# Nanobody variants against an ArsR family transcriptional regulator

Target, an ArsR family transcriptional regulator: MVPLPEDDIVGVLAETYRLLGDPTRLRIVLTCLEGPIAVGDIARATGASPSLVSHHLRLLRAARLVRGTRRNKQVFYETADAHIANMLTDMLDHAMEDPDTSDTDPVSEGDAKS

Starting nanobody, numbered sequentially rather than by an antibody scheme: QVQLVESGGGLVQAGGSLRLSCAASGSIFGIIFMGWYRQAPGKQRELVAAIGGGGNTKYADSVKGRFTISRGNAKNTVYLQMNSLSVEDTAVYYCAAIVLRPGPGGPGVLVRKYWGQGTQVTVSS

Here is the predicted structure of the unmutated complex.
């Protein structure tokens, strides 16, 4: 048996999915799909504090899931490239095609007081 | 509550064009996916075209080059321009969206999918 260098590629992909597996980070990345968007607006959309959003964005940027652009003393975020945007869009299409969720009668289970 | 309303369907002769529109209304923080699916009699619902939150587009192979999806300036509306229609395009066309909406009981958003009621497109030979 020999440890293998190809774990670097699998390890990188696994870390990417681990980062996306956090519900707050996933919501942040999904908000960035609509980008460019400023940290304050991401915080509003996700319900997280600006400092927490900034922390997650640093992790996401390091993993090349988002990129930031400075404009007028603000940093605006969007998905890092077309590959990330297309991956997210394909998974969203997949979620729409799920017959269990798309064909279920509306029950309003997602509302707070259903 | 979020609602999707389609318009623009109807009867058209082969070779003709139609433009569908879909407007999302309600408590919406953002829309990260909007698109059109269609279902012909006896067939499964299939993707026609979608546009992601960042403007990236996706098309079924059967419509590529003939159909164009776009979002309105307000971002809560999507359009499908359908050109060079053929009988094989006859279907009920459904608007679909994945929406960031307000969550219950505090800060946060829910990510929820919604379907419109559908609009009939009929292409006669």
């Amino acid at each position: 048996m020999v440890p293998l260098p190809e774990d670097d590629i699998v390890g990188v992909l696994a870390e990417t999915y681990r980062l996306l597996g956090d519900p707050t980070r996933l919501r942040i990345v999904l908000t960035c799909l609509e980008g460019p968007i400023a940290v304050g607006d991401i915080a509003r959309a996700t319900g997280a504090s600006p400092s927490l959003v900034s922390h997650h964005l640093r992790l996401l940027r390091a993993a090349r899931l988002v990129r930031g652009t400075r404009r007028n003393k603000q940093v605006f975020y969007e998905t890092a490239d077309a590959h990330i945007a297309n991956m997210l869009t394909d998974m969203l299409d997949h979620a729409m095609e799920d017959p269990d969720t798309s064909d279920t009668d509306p029950v309003s289970e997602g509302d707070a007081k259903s | 509550q979020v609602q999707l309303v389609e318009s623009g369907g109807g009867l058209v002769q082969a070779g003709g064009s139609l433009r569908l529109s879909c407007a999302a209304s309600g408590s919406i923080f953002g829309i990260i996916f909007m698109g059109w699916y269609r279902q012909a009699p006896g067939k499964q619902r299939e993707l026609v075209a979608a546009i992601g939150g960042g403007g990236n587009t996706k098309y079924a192979d059967s419509v590529k080059g003939r159909f164009t999806i776009s979002r309105g300036n307000a971002k809560n509306t999507v359009y499908l321009q359908m050109n060079s229609l053929s009988v094989e395009d006859t279907a009920v066309y459904y608007c679909a969206a994945i929406v960031l909406r307000p969550g219950p009981g505090g800060p946060g958003v829910l990510v929820r999918k919604y379907w419109g009621q559908g609009t009939q497109v009929t292409v006669s030979s």

All structures here were computed rather than measured, so every effect on binding is a prediction.

## Trial 1: K58R

Against the target, the K58R variant was predicted to perform worse than its parent, the starting nanobody. Binder Lys58, in CDR2, had formed salt bridges with Asp90 and Asp93 on a target helix. With arginine, the complex could not be modelled with confidence. The charge was unchanged, so the longer reach or broader tip of arginine may have fitted these aspartates less well. Lys58 was kept.

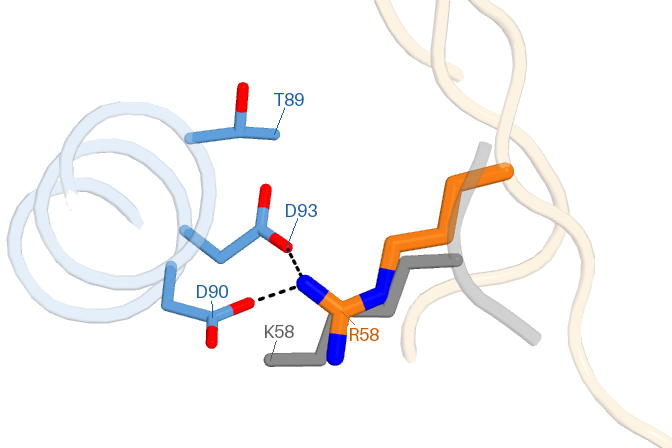
K58R beside target Thr89, Asp90 and Asp93, with the old side chain in gray, the new one in orange and the target residues in blue. Dashes in these pictures mark polar contacts in a single prediction; the text goes by what most predictions agree on, which may be fewer bonds.

## Trial 2: R101Y

Following R101Y, the complex showed improved predicted binding. Neither arginine nor tyrosine at this CDR3 position touched the target consistently, so direct contacts did not explain the gain. A neutral aromatic ring may have influenced how the loop sat. The swap was carried forward, and this variant became the parent.

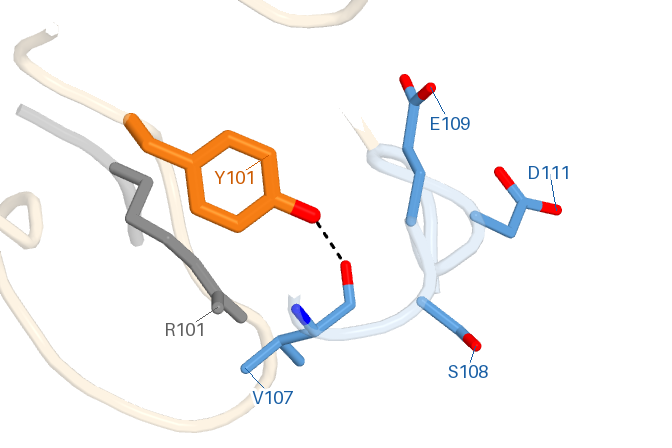
R101Y with target Val107, Ser108, Glu109 and Asp111.

## Trial 3: R112Y

R112Y, applied to the new parent, yielded a far looser predicted binder. Arg112 in the binder's CDR3 had only grazed target Asp105, yet the tyrosine variant had no reliable placement on the target. So light a contact hardly accounted for the loss, although a positive charge near this acidic stretch of the target may have helped. The swap was dropped.

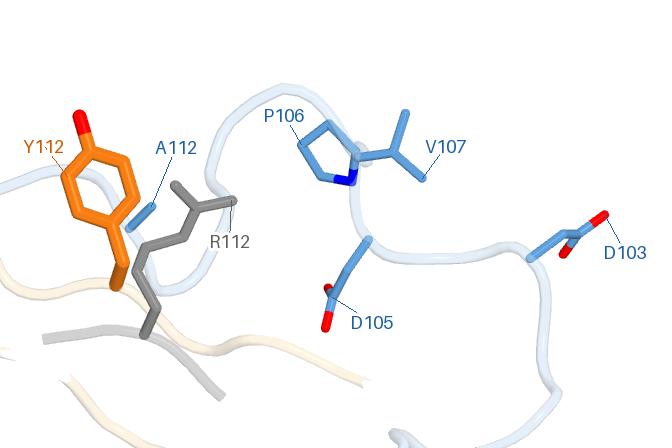
R112Y with target Asp103, Asp105, Pro106, Val107 and Ala112.

## Trial 4: F33S

In mutant F33S, predicted target binding was greatly diminished. The ring of binder Phe33, in CDR1, had rested against Thr89, Leu92, Asp93 and Met96 along one face of a target helix. With serine, no dependable binding arrangement emerged. A small polar side chain presumably could not cover that surface or shield its nonpolar parts from water. Phe33 stayed.

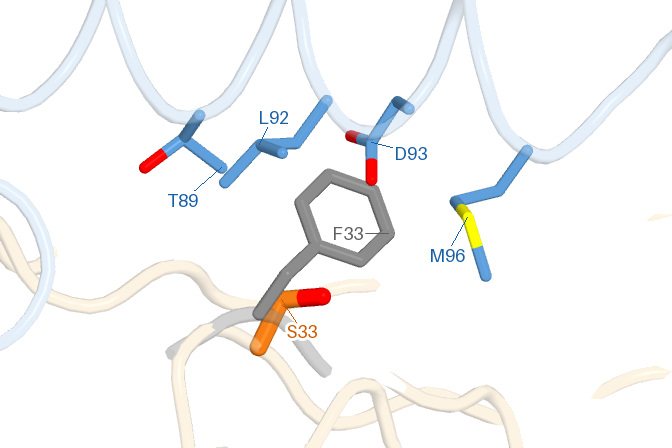
F33S with target Thr89, Leu92, Asp93 and Met96.

## Trial 5: Y101I

The Y101I variant was predicted to perform worse against the target than the parent. Like tyrosine, isoleucine at this CDR3 site made no lasting target contact. Elsewhere, however, binder Asn56 lost its hydrogen bond to the backbone of target Ala85, and binder Leu100 lost its packing against target Thr31. This suggested that position 101 acted indirectly on how the nanobody was seated. Tyr101 was retained.

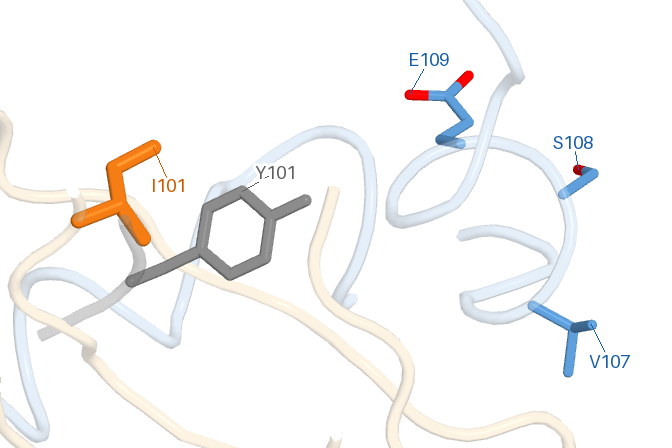
Y101I with target Val107, Ser108 and Glu109.

## Trial 6: I31V

After I31V, the complex showed essentially unchanged computed binding. Binder Ile31, in CDR1, had hydrogen-bonded to target Glu34 through its backbone, and valine did the same, which probably explained why the shorter side chain was tolerated. Elsewhere, binder Ala96 gained packing against target Met96, while binder Phe29 lost its packing against target Arg44. With no clear advantage to the swap, the parent kept Ile31.

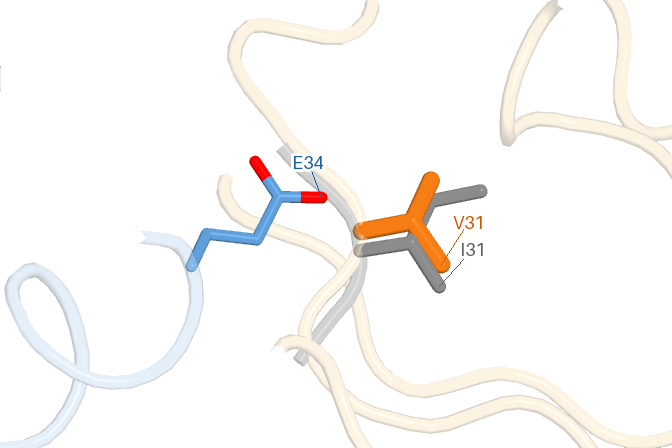
I31V with target Glu34.

## Trial 7: P107S

Applying P107S yielded a binder expected to hold the target much more loosely. Pro107, in the binder's CDR3, had just brushed Gly47 in a target loop, and the serine variant could not be positioned with any certainty. The contact seemed too slight to explain this. Proline restricts backbone rotation, so serine may have relaxed a loop shape that suited the target. Pro107 remained.

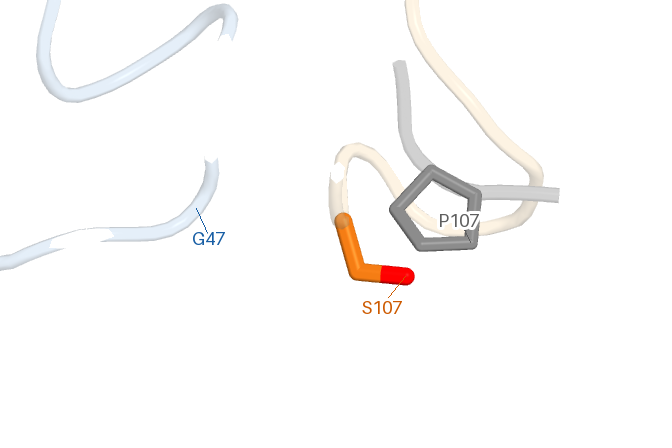
P107S with target Gly47.

## Trial 8: G52P

For mutant G52P, modelled binding was sharply diminished. Binder Gly52, in CDR2, had made only glancing contact with target Thr89, and proline left the complex without a well-defined arrangement. Replacing the most flexible residue with the most constrained one may have distorted the loop carrying binder Gly54, Asn56 and Lys58, all of which made polar contacts with the target. The swap was not kept.

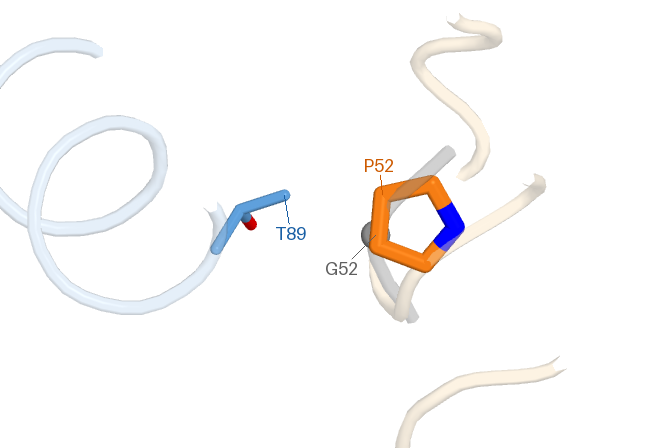
G52P with target Thr89.

## Trial 9: L100Y

Against the target, the L100Y variant was computed to perform worse than the parent. Leu100, in the binder's CDR3, had nestled against target Thr31. Tyrosine only skimmed target Thr31 and Ala45, and the nanobody shifted on the target. The larger, more rigid side chain apparently could not settle where leucine had. Leu100 was retained.

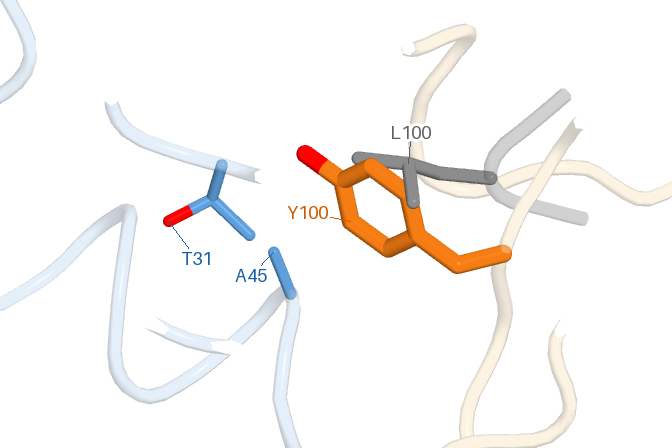
L100Y with target Thr31 and Ala45.

## Trial 10: I32W

Following I32W, the complex showed severely impaired predicted binding. Binder Ile32, in CDR1, had lain against target Leu30 and Leu92, a hydrophobic patch formed by separate helical segments. The tryptophan variant gave no trustworthy model of the bound state. Although also hydrophobic, its double ring was probably the wrong size and shape for that space. The parent was left as it was.

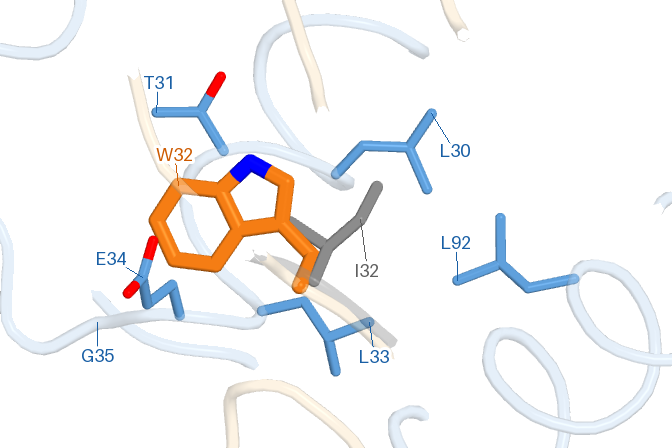
I32W, with the variant laid onto the parent's pose, beside target Leu30, Thr31, Leu33, Glu34 and Leu92.

## Trial 11: G53R

G53R, applied to the parent, gave a much looser binder in the prediction. Gly53, in the binder's CDR2, had been in faint contact with target Leu33 and Glu34. With arginine, the nanobody's position became uncertain. There may have been no room for a long side chain so near the target, or the turn may have needed glycine's backbone freedom. Gly53 stayed.

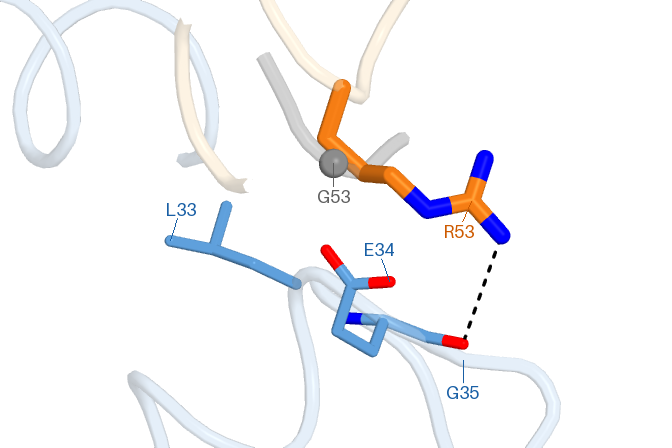
G53R with target Leu33, Glu34 and Gly35.

## Trial 12: A96F

In mutant A96F, computed target binding was greatly reduced. The binder's Ala96, at the base of CDR3, had lightly touched the target's Met96, and no convincing complex was obtained with phenylalanine. Aromatic rings often pair well with methionine, but here the added bulk may have crowded a site where binder Phe33, Tyr37, Ile98 and Trp115 already surrounded it. The swap was discarded.

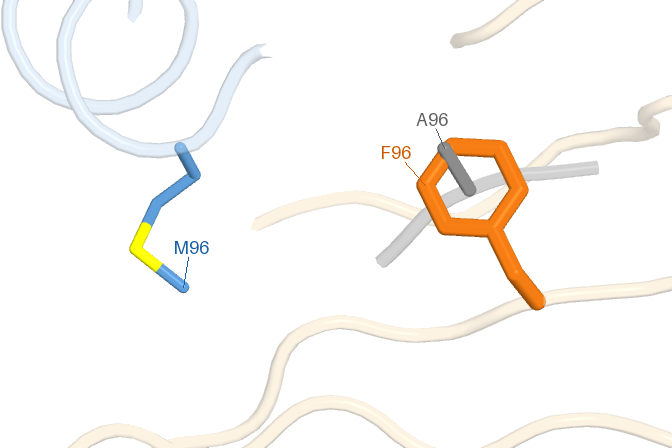
Binder swap A96F with target Met96.

## Trial 13: I32V

The I32V variant was predicted to perform far worse than the parent. Binder Ile32 had packed against target Leu30 and Leu92, whereas valine, just one carbon smaller, left the nanobody without a reliable placement. It may have been too short to fill the site. Together with the tryptophan result, this pointed to a need for a close fit as well as hydrophobicity. Valine was not adopted.

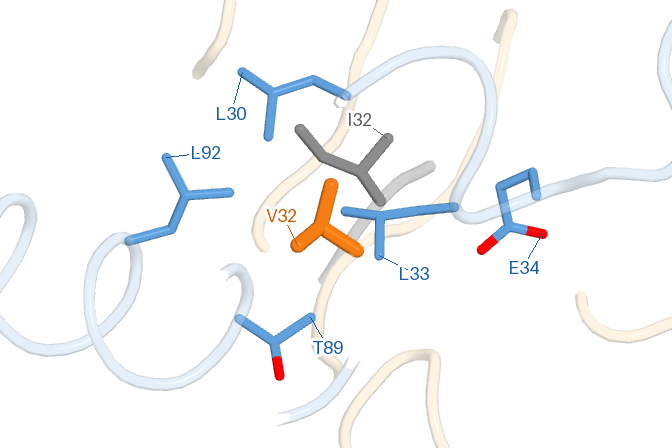
I32V with target Leu30, Leu33, Glu34, Thr89 and Leu92.

## Trial 14: K113V

After K113V, the complex showed heavily impaired modelled binding. Lys113, in the binder's CDR3, had hydrogen-bonded to the backbone of target Ala95 and leaned against target Met96 and Thr101. The valine variant had no clear binding mode. Lysine offers a long nonpolar stem ending in a hydrogen-bond donor, and valine probably suffered from having neither the reach nor the donor. Lys113 was kept.

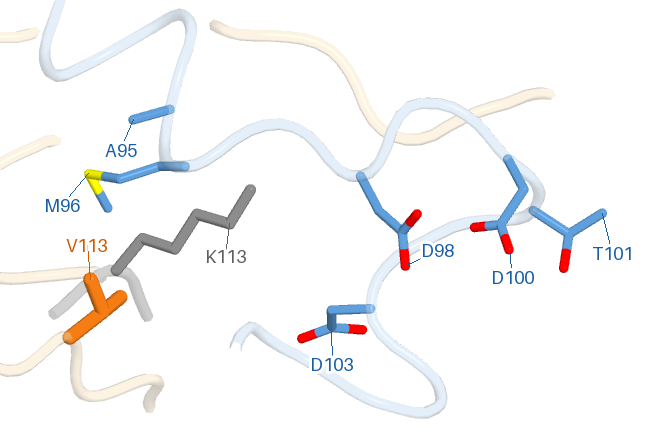
K113V with target Ala95, Met96, Asp98, Asp100, Thr101 and Asp103.

## Trial 15: R112P

Introducing R112P yielded a far looser predicted binder. Binder Arg112 had made only marginal contact with target Asp105, but with proline the bound arrangement was again in doubt. Proline may have strained the CDR3 backbone. Since tyrosine had also fared badly, a simpler inference was that arginine itself contributed, through its charge or by supporting the loop. Arg112 remained.

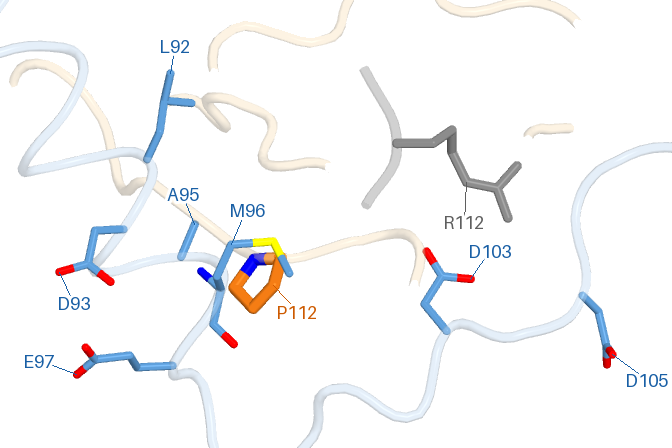
R112P, with the variant laid onto the parent's pose, shown with target Leu92, Asp93, Ala95, Met96, Glu97, Asp103 and Asp105.

## Trial 16: I98E

For mutant I98E, expected binding was strongly diminished. Ile98, in the binder's CDR3, had pressed against target Leu92 and Met96, and the glutamate variant could not be placed with confidence. Burying a carboxylate against those nonpolar side chains would probably have been costly, and nearby target Asp93 may have added repulsion. The parent kept Ile98.

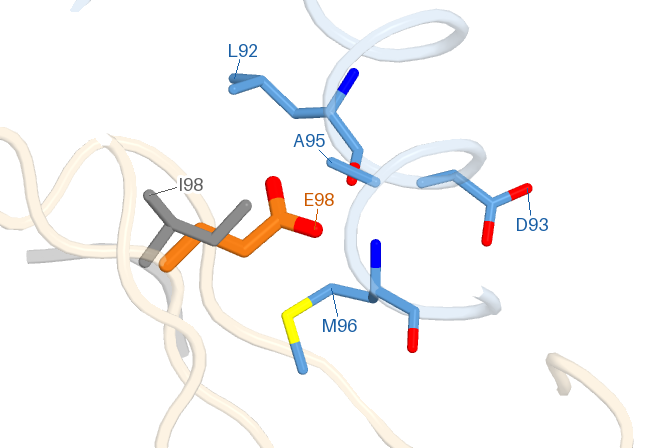
I98E, with the variant laid onto the parent's pose, beside target Leu92, Asp93, Ala95 and Met96.

## Trial 17: G54H

Against the target, the G54H variant was predicted to perform much worse than the parent. Binder Gly54, in CDR2, had formed a backbone-to-backbone hydrogen bond with target Leu33. With histidine, no dependable complex emerged. Histidine has the same backbone groups, so the bond may have relied on the close approach or unusual backbone angles that glycine allows. Gly54 was retained.

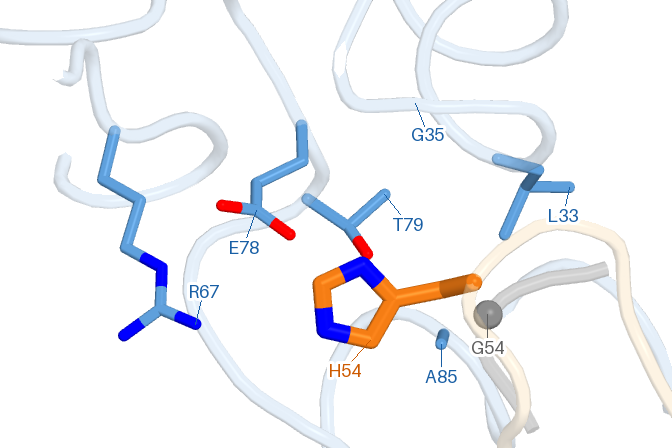
G54H with target Leu33, Gly35, Arg67, Glu78, Thr79 and Ala85.

## Trial 18: Y101G

Following Y101G, the complex showed impaired predicted binding. Neither residue at binder position 101 held a persistent target contact, but with glycine the backbone of binder Val109 lost its hydrogen bond to target Arg27. As with isoleucine, the loss appeared away from the swap, consistent with tyrosine helping to organize CDR3. Tyr101 stayed.

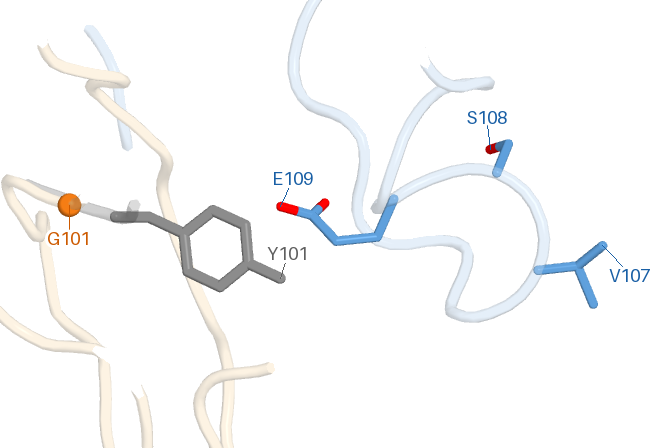
Y101G with target Val107, Ser108 and Glu109.

## Trial 19: I32L

I32L, applied to the parent, yielded a far tighter predicted binder. Binder Ile32 had contacted target Leu30 and Leu92, while leucine packed against Leu30 alone, so added contacts did not explain the gain. Leucine matches isoleucine in size but branches one carbon farther from the backbone. That shape may have sat more comfortably in a site that had tolerated neither larger tryptophan nor smaller valine. The swap was carried forward.

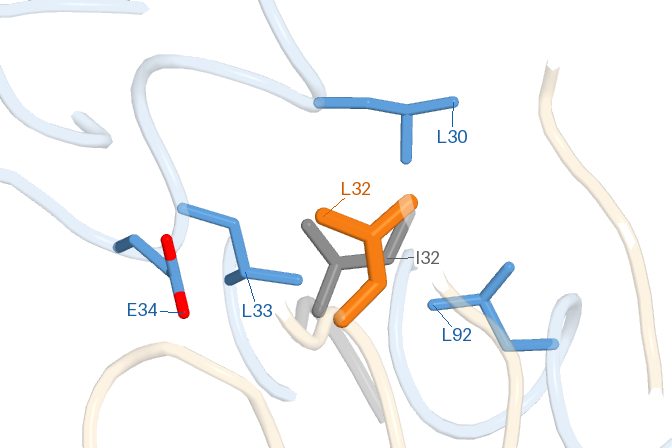
I32L with target Leu30, Leu33, Glu34 and Leu92.

## The best variant

The highest-ranked variant carried R101Y and I32L. It was predicted to bind far better than the starting nanobody, although its interface was modelled with only moderate confidence.

Final sequence: QVQLVESGGGLVQAGGSLRLSCAASGSIFGILFMGWYRQAPGKQRELVAAIGGGGNTKYADSVKGRFTISRGNAKNTVYLQMNSLSVEDTAVYYCAAIVLYPGPGGPGVLVRKYWGQGTQVTVSS

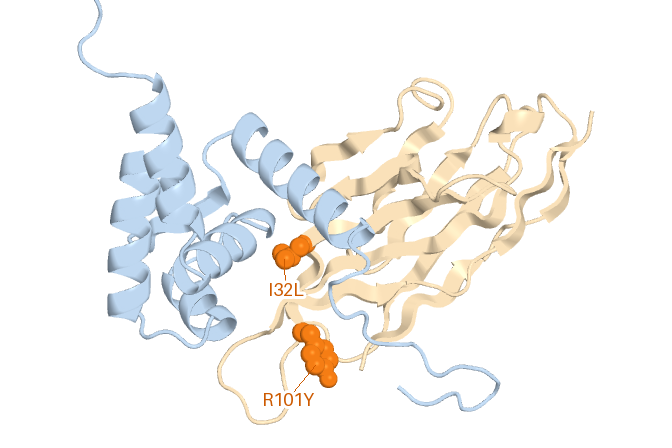
The whole final complex, with the target in pale blue, the binder in pale orange and the side chains changed by I32L and R101Y as orange spheres.

## What this target wants from a binder

The predictions favored closely fitted hydrophobic side chains over target Leu30, Leu92 and Met96: leucine at binder position 32, phenylalanine at 33 and isoleucine at 98. Framework Tyr37 and Trp115 also lined target Met96, though neither was varied. Around this core, the models favored binder Lys58 for target Asp90 and Asp93, and binder Lys113 for the backbone of target Ala95. Binder Asn56 and the backbones of Ile31, Gly54 and Val109 supplied further hydrogen bonds, with valine serving about equally well at position 31.

The predictions also favored binder residues that may have acted through loop shape or charge: glycines at 52 to 54, Tyr101, Pro107 and Arg112. Leucine was preferred to tyrosine at 100, although it was not among the final design's main contacts.

The binder changes to avoid, by these predictions, were added bulk at 32, 53, 54 or 96, shorter side chains at 32, 33 or 113, a negative charge at 98, and proline at 52 or 112. Even conservative swaps such as K58R and I32V weakened predicted binding, and having little contact with the target did not make a position safe to change.